# Nanobody mutations at the interface with an Otomorpha lectin-domain protein

The target is a bulb-type lectin domain-containing protein from Otomorpha.

Target sequence: MRRNFLSMDEKLRKGDFLLSNNGEYKAVFQEDGNIVVYGWKPVWRSNTAGQTNASVLIMQGDCNCVMYTHGRALWHTNTHNPNVKDCRLTLRNDGRLVVENDGAVVWSSTN

Starting nanobody, numbered sequentially along the chain: QVQLQESGGGSVQAGGSLKLSCAASGRSISDYLLGWFRQAPGQDREFVATINTRGRTNYADSVKGRFTISRDNAKNTGYLQMNSLKPEDTAVYYCAARLLFTRGNPEHNIYWGQGTQVTVSS

Co-folded model of the target and the binder:
């Protein structure tokens, strides 16, 4: 994955990443189960390190972004919305990882 | 694996200029984000400037308008033009390169030069 976003129903597997459009930030779903946004150094983490059986991070059709192990949710953005048109998980050029619902930010890695 | 060698450091009076070079070998820098960092004694290493593979730049606020980062991929070299130098610019300057398009943890894909001293006298 070399885009800065994950569309509805798309997923990251461990080792996959998003890259900001300016190339300065990389969000990695790591083998240790952590999600880490890197600039020249780490700038945010999901704090899910040690979840080595984590398998997938999904930008779900209900606009919730969820990390799963064997079908069990380990971490999520808590952004479920019954009135969803277009959601994405986006890595911005300032290093923020955000969930957007129809262009509006509904979750941010650094609030 | 890329290897980086800085040059162009030295001593200069306040208000002067220096141009640093970052010569790369082992691999082409065309796929790398390039950066310059600096470290004064007793301080943490701080970001100065970066230039992406397409030539877009970003600068620390403290150097905007005075410093210009550039790259010449044909010569496998990055540059930092430093104008209107101030005593607070005194530091060891490091070139860095980050490979963008590989899987996994990018901290293992950051390469650093050895540093070059810049000293600005008042």
């Amino acid at each position: 994955m070399r885009r800065n976003f994950l569309s509805m129903d798309e997923k990251l597997r461990k080792g996959d990443f998003l890259l900001s459009n300016n190339g300065e930030y990389k969000a990695v779903f790591q083998e240790d189960g952590n999600i880490v946004v890197y600039g020249w150094k780490p700038v945010w983490r999901s704090n899910t390190a040690g979840q080595t059986n984590a398998s997938v991070l999904i930008m779900q059709g209900d606009c919730n972004c969820v990390m799963y192990t064997h079908g069990r949710a380990l971490w999520h953005t808590n952004t479920h919305n019954p009135n969803v048109k277009d959601c994405r998980l986006t890595l911005r050029n300032d290093g923020r990882l955000v969930v957007e619902n129809d262009g509006a930010v509904v979750w941010s890695s650094t609030n | 694996q890329v290897q980086l060698q800085e040059s162009g450091g030295g001593s200069v009076q306040a208000g002067g200029s220096l141009k640093l070079s970052c010569a790369a070998s082992g691999r082409s820098i065309s796929d790398y984000l390039l950066g310059w960092f600096r470290q004064a004694p007793g301080q943490d290493r701080e970001f100065v400037a970066t230039i992406n593979t397409r030539g877009r730049t970003n600068y620390a606020d403290s150097v905007k308008g005075r410093f210009t980062i550039s790259r010449d991929n044909a010569k496998n070299t990055g540059y930092l033009q430093m104008n209107s130098l101030k005593p607070e610019d005194t530091a060891v300057y490091y070139c860095a390169a980050r490979l963008l398009f590989t899987r996994g943890n990018p901290e293992h894909n950051i390469y650093w030069g050895q540093g070059t001293q810049v000293t600005v006298s008042s």

All structures and outcomes here are computed predictions, not measurements.

## 1. G35V/G104Q

The first mutant, G35V/G104Q, is predicted to bind less well than the starting design, the initial reference. Binder Gly35 only grazes target Trp40, while Gly104 in CDR3 forms a backbone hydrogen bond with target Gly15. The mutant has no reliable pose, perhaps because one or both sites lack room for a side chain.

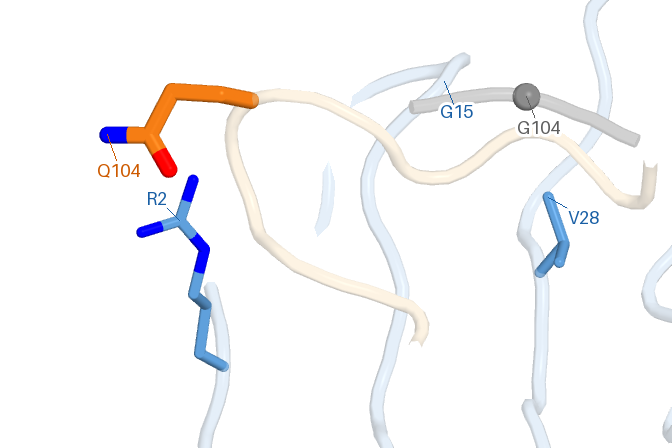
G104Q, laid onto the reference pose, near target Arg2, Gly15 and Val28, with the old side chain gray, the new orange and target residues blue. Here and below, any dashes link polar atoms that lie close in one sampled model; the description keeps to bonds found in a majority of the models.

## 2. R98Y/R103N

With R98Y/R103N, predicted binding worsens sharply. In CDR3, Arg98 hydrogen-bonds to the backbone of target Glu24 and Gly39 and packs against Trp40. Binder Arg103 hydrogen-bonds to the target's Lys14 backbone and forms a salt bridge with Asp16. Neither replacement is charged, and the pose becomes uncertain.

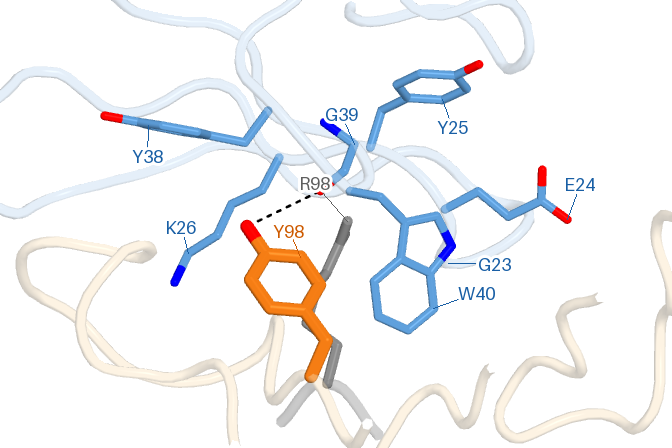
R98Y near target Glu24, Gly39 and Trp40.

## 3. N52S/R98K

The N52S/R98K mutant is expected to bind more weakly than the reference. Serine may be too short for the hydrogen bond from CDR2 Asn52 to the target's Asn22 backbone, and lysine keeps the charge of Arg98 without its branched hydrogen-bonding group. No dependable pose emerges to test either explanation.

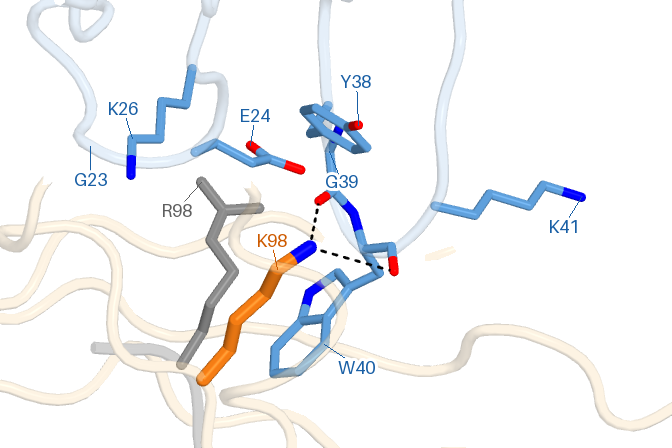
R98K near target Glu24, Gly39 and Trp40.

## 4. T50I/R56E

For T50I/R56E in CDR2, predicted affinity declines. Binder Thr50 rests against target Glu24, whereas Arg56 has no steady partner. Added bulk or negative charge near that glutamate could be unfavorable, but the mutant cannot be placed with confidence.

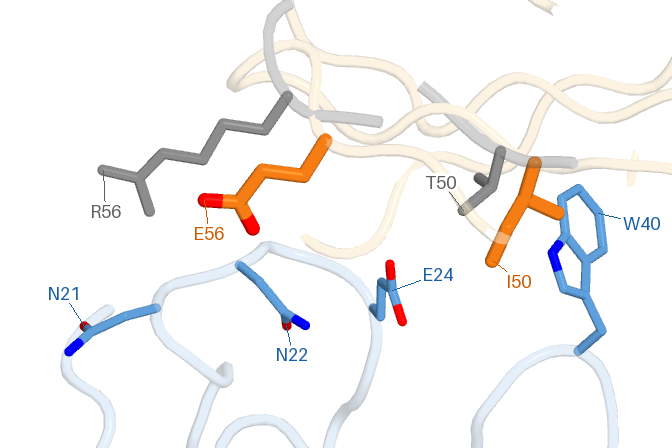
T50I/R56E near target Asn21, Asn22, Glu24 and Trp40.

## 5. L34S

Modelled binding is diminished by L34S. Leu34 in CDR1 hardly meets target Trp40, so its contacts do not explain why the pose becomes unreliable. The leucine may instead support the nanobody's own fold.

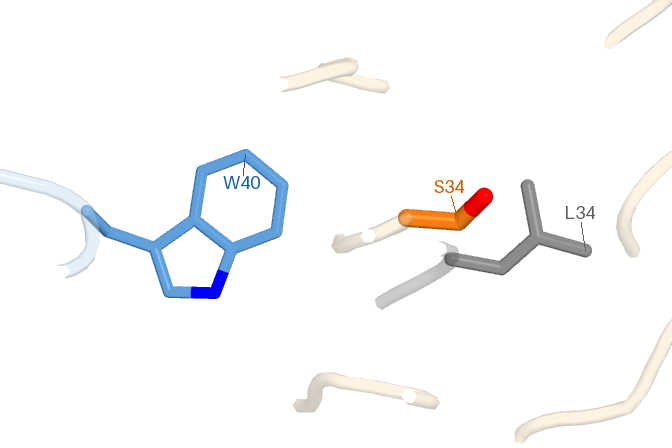
L34S with target Trp40.

## 6. R103N/N105W

The CDR3 pair R103N/N105W disfavors binding in the predictions. It removes the charge facing target Asp16 and puts a bulky indole where Asn105 packs against and hydrogen-bonds to target Tyr38. Either change could account for the unresolved pose.

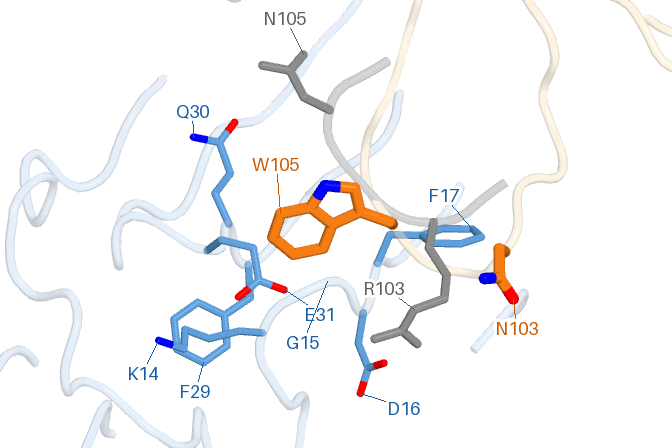
R103N/N105W, laid onto the reference pose, near target Lys14, Asp16, Phe17 and Gln30.

## 7. L33Y/N105M

Next, L33Y/N105M is predicted to hurt binding severely. Leu33 in CDR1 lies against target Trp40, where tyrosine may be too large, and methionine lacks the amide that binder Asn105 offers target Tyr38. No trustworthy pose results, and the two effects cannot be separated.

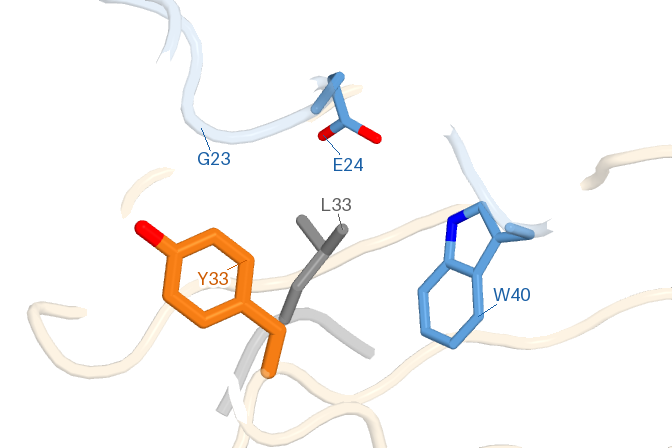
L33Y near target Gly23, Glu24 and Trp40.

## 8. N58R/R98M

Predicted binding improves greatly with N58R/R98M, which becomes the reference. In CDR2, Arg58 replaces the asparagine's hydrogen bond to target Glu24 with a salt bridge. Binder Met98 gives up the arginine's hydrogen bonds but packs against target Gly39 and Trp40.

Elsewhere, binder Leu100 gains packing against target Glu24 and Lys26, and the Gly104 backbone gains a hydrogen bond to Lys26. Binder Phe101 and Ile110 lose their packing against target Leu19 and Trp40, respectively. Charge pairing and a nonpolar neighbor for the tryptophan are both plausible benefits, but neither is isolated.

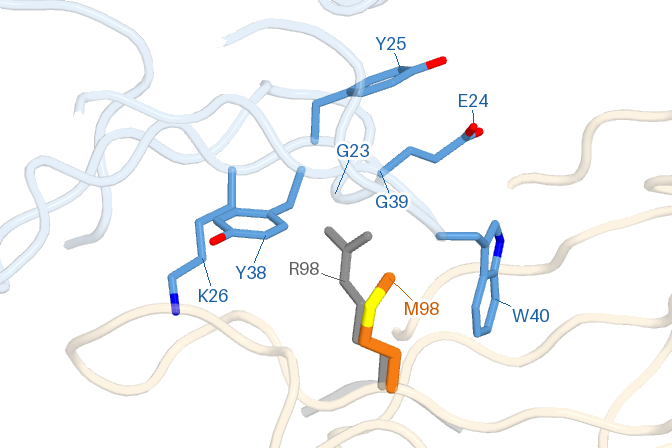
R98M near target Glu24, Gly39 and Trp40.

## 9. I110L

The I110L mutant has stronger predicted binding than the reference and replaces it. Ile110 in CDR3 only brushes target Trp40, whereas leucine packs against it, although binder Met98 loses contact with target Gly39. Branching one carbon farther from the backbone probably suits the indole better.

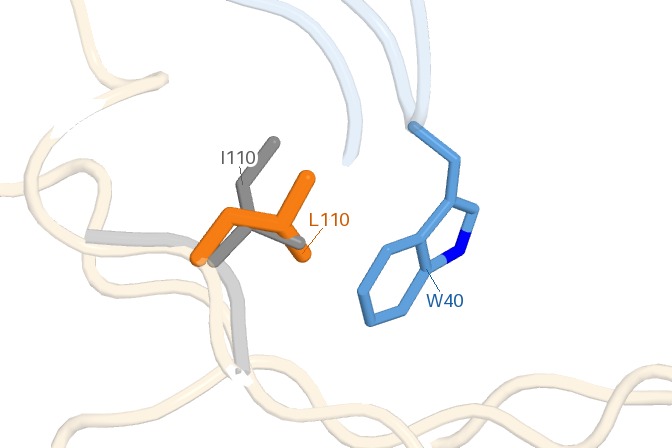
I110L beside target Trp40.

## 10. R56Y/R103Q

For R56Y/R103Q, computed affinity falls. Binder Arg56 by now rests on target Asn22, a contact tyrosine does not keep. Binder Gln103 retains packing against target Gly15 and adds Phe17, but loses the Lys14 backbone bond and trades the Asp16 salt bridge for a hydrogen bond. The missing charge pair is a plausible cause, though Tyr56 may contribute.

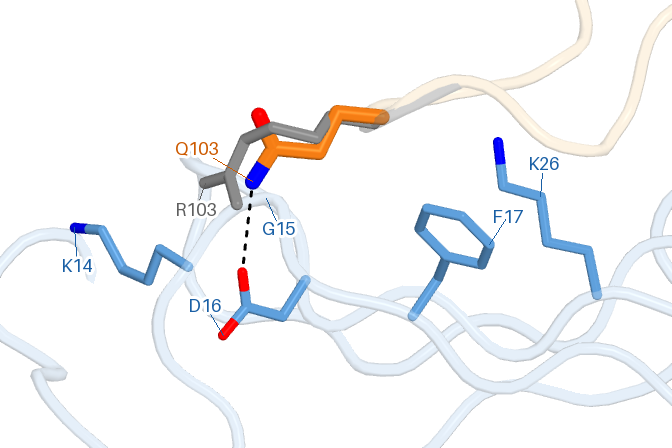
R103Q near target Lys14, Gly15, Asp16 and Phe17.

## 11. M98I/L100F

Predicted binding is enhanced by M98I/L100F, which is carried forward. Binder Ile98 packs against target Trp40 as methionine did. Binder Phe100 keeps the leucine's contacts with target Leu19, Glu24 and Lys26, including its backbone hydrogen bond, and also reaches Gly23, Tyr25 and Gly39. The ring's wider coverage may explain the gain, but neither mutation is tested alone.

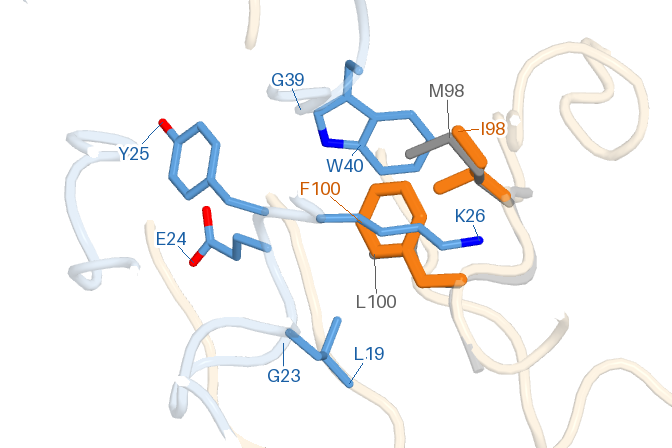
M98I/L100F near target Leu19, Glu24, Tyr25, Lys26 and Trp40.

## 12. G35S

In CDR1, G35S strongly disfavors modelled binding and leaves no credible pose. Binder Gly35 makes only marginal contact with target Trp40. Since the earlier valine-containing mutant also lost its pose, this site probably needs the empty space or backbone freedom of glycine.

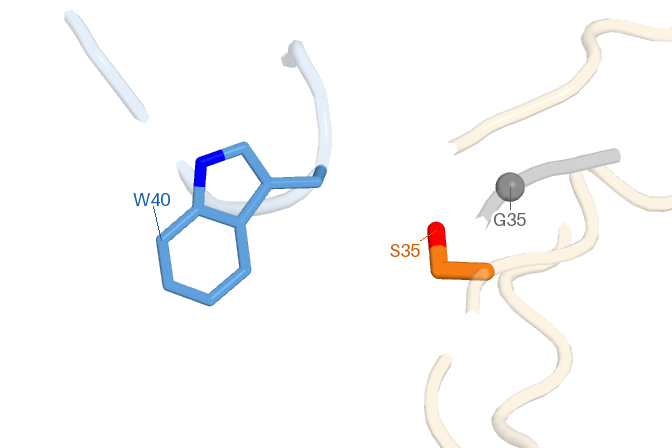
G35S with target Trp40.

## 13. P106R

P106R is predicted to hurt binding. Pro106 in CDR3 packs against target Lys26 and Tyr38. Arginine keeps Tyr38, leaves Lys26, reaches Trp40 and Lys41, and hydrogen-bonds to the Trp40 backbone. Binder Phe100 gains contact with target Tyr38, but Asn105 loses its hydrogen bond there and Thr50 loses contact with target Glu24. The new contacts apparently fail to compensate, perhaps because proline holds the loop in shape.

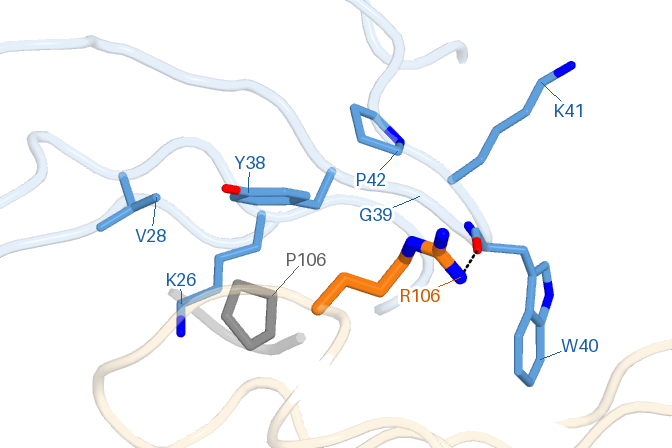
P106R near target Lys26, Tyr38, Trp40 and Lys41.

## 14. F101L

With F101L, predicted binding holds steady and the reference is retained. Phe101 in CDR3 again packs against target Leu19 in this reference, whereas leucine only skims Leu19 and Phe17. Binder Phe100 gains contact with target Tyr38, which may offset a modest loss.

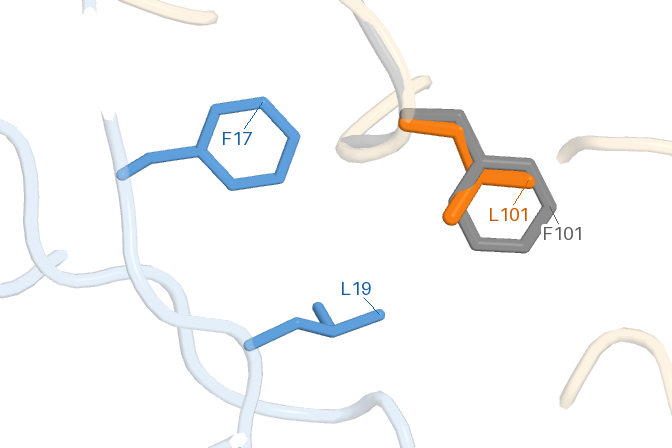
F101L near target Phe17 and Leu19.

## 15. N105G/L110G

The N105G/L110G mutant is expected to bind far more weakly than the reference. It strips away the CDR3 side chains that engage target Tyr38 and Trp40, and no convincing pose remains. Lost aromatic contacts and a looser loop may both contribute.

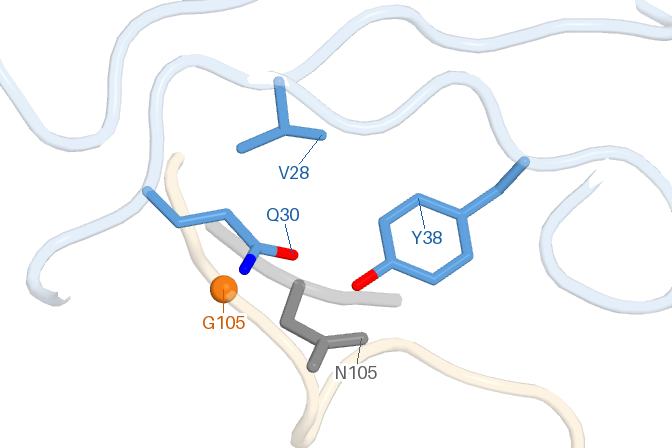
N105G near target Val28, Gln30 and Tyr38.

## 16. R56N

For R56N, computed affinity is about unchanged, and the reference stands. The shorter CDR2 side chain loses the contact with target Asn22, which therefore seems dispensable. This points toward R103Q in the earlier decline of R56Y/R103Q, although tyrosine may behave differently from asparagine.

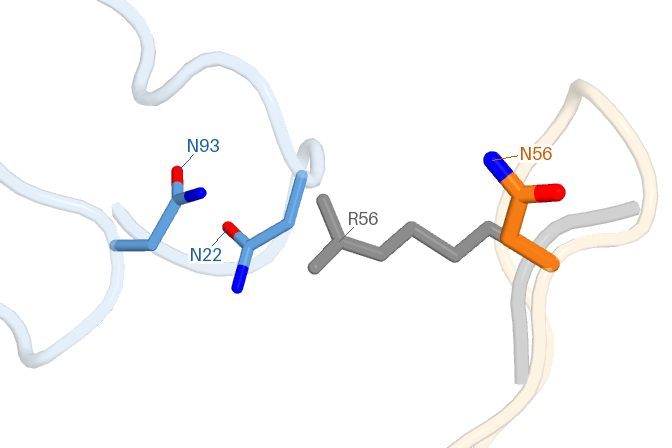
R56N with target Asn22 and Asn93.

## What the predictions favor

The best design carries N58R/R98I/L100F/I110L relative to the start. Its interface is confidently modelled, and its predicted binding is far stronger.

Final sequence: QVQLQESGGGSVQAGGSLKLSCAASGRSISDYLLGWFRQAPGQDREFVATINTRGRTRYADSVKGRFTISRDNAKNTGYLQMNSLKPEDTAVYYCAAILFFTRGNPEHNLYWGQGTQVTVSS

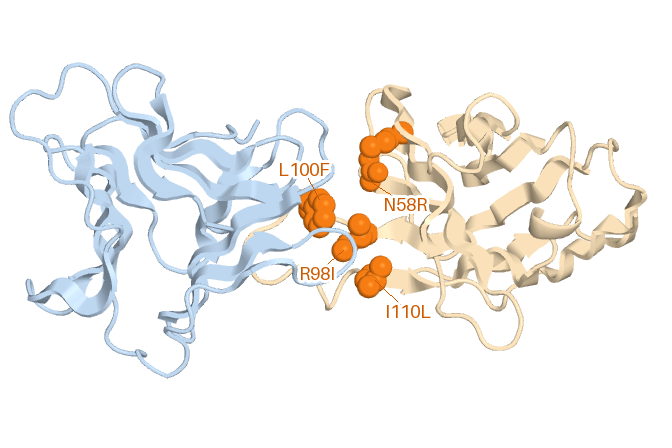
The final complex, with the target pale blue, the binder pale orange and side chains that differ from the start as orange spheres.

The predictions favor nonpolar side chains around target Trp40, supplied by binder Leu33, Phe37, Ala96, Ile98 and Leu110. They also favor a broad aromatic ring at binder position 100, spanning target Leu19 and Gly23 through Lys26. Binder Arg58 and Arg103 pair with target Glu24 and Asp16, while Asn105 and Pro106 engage target Tyr38. The binder backbone at 100, 102 and 104 hydrogen-bonds to target Lys26.

Binder positions 56 and 101 tolerate asparagine and leucine, respectively. Single mutations argue against serine at 34 or 35 and arginine at 106. Paired mutations, less conclusively, argue against removing the charge at 103, replacing Asn105, or adding bulk at 33, 50 or 104.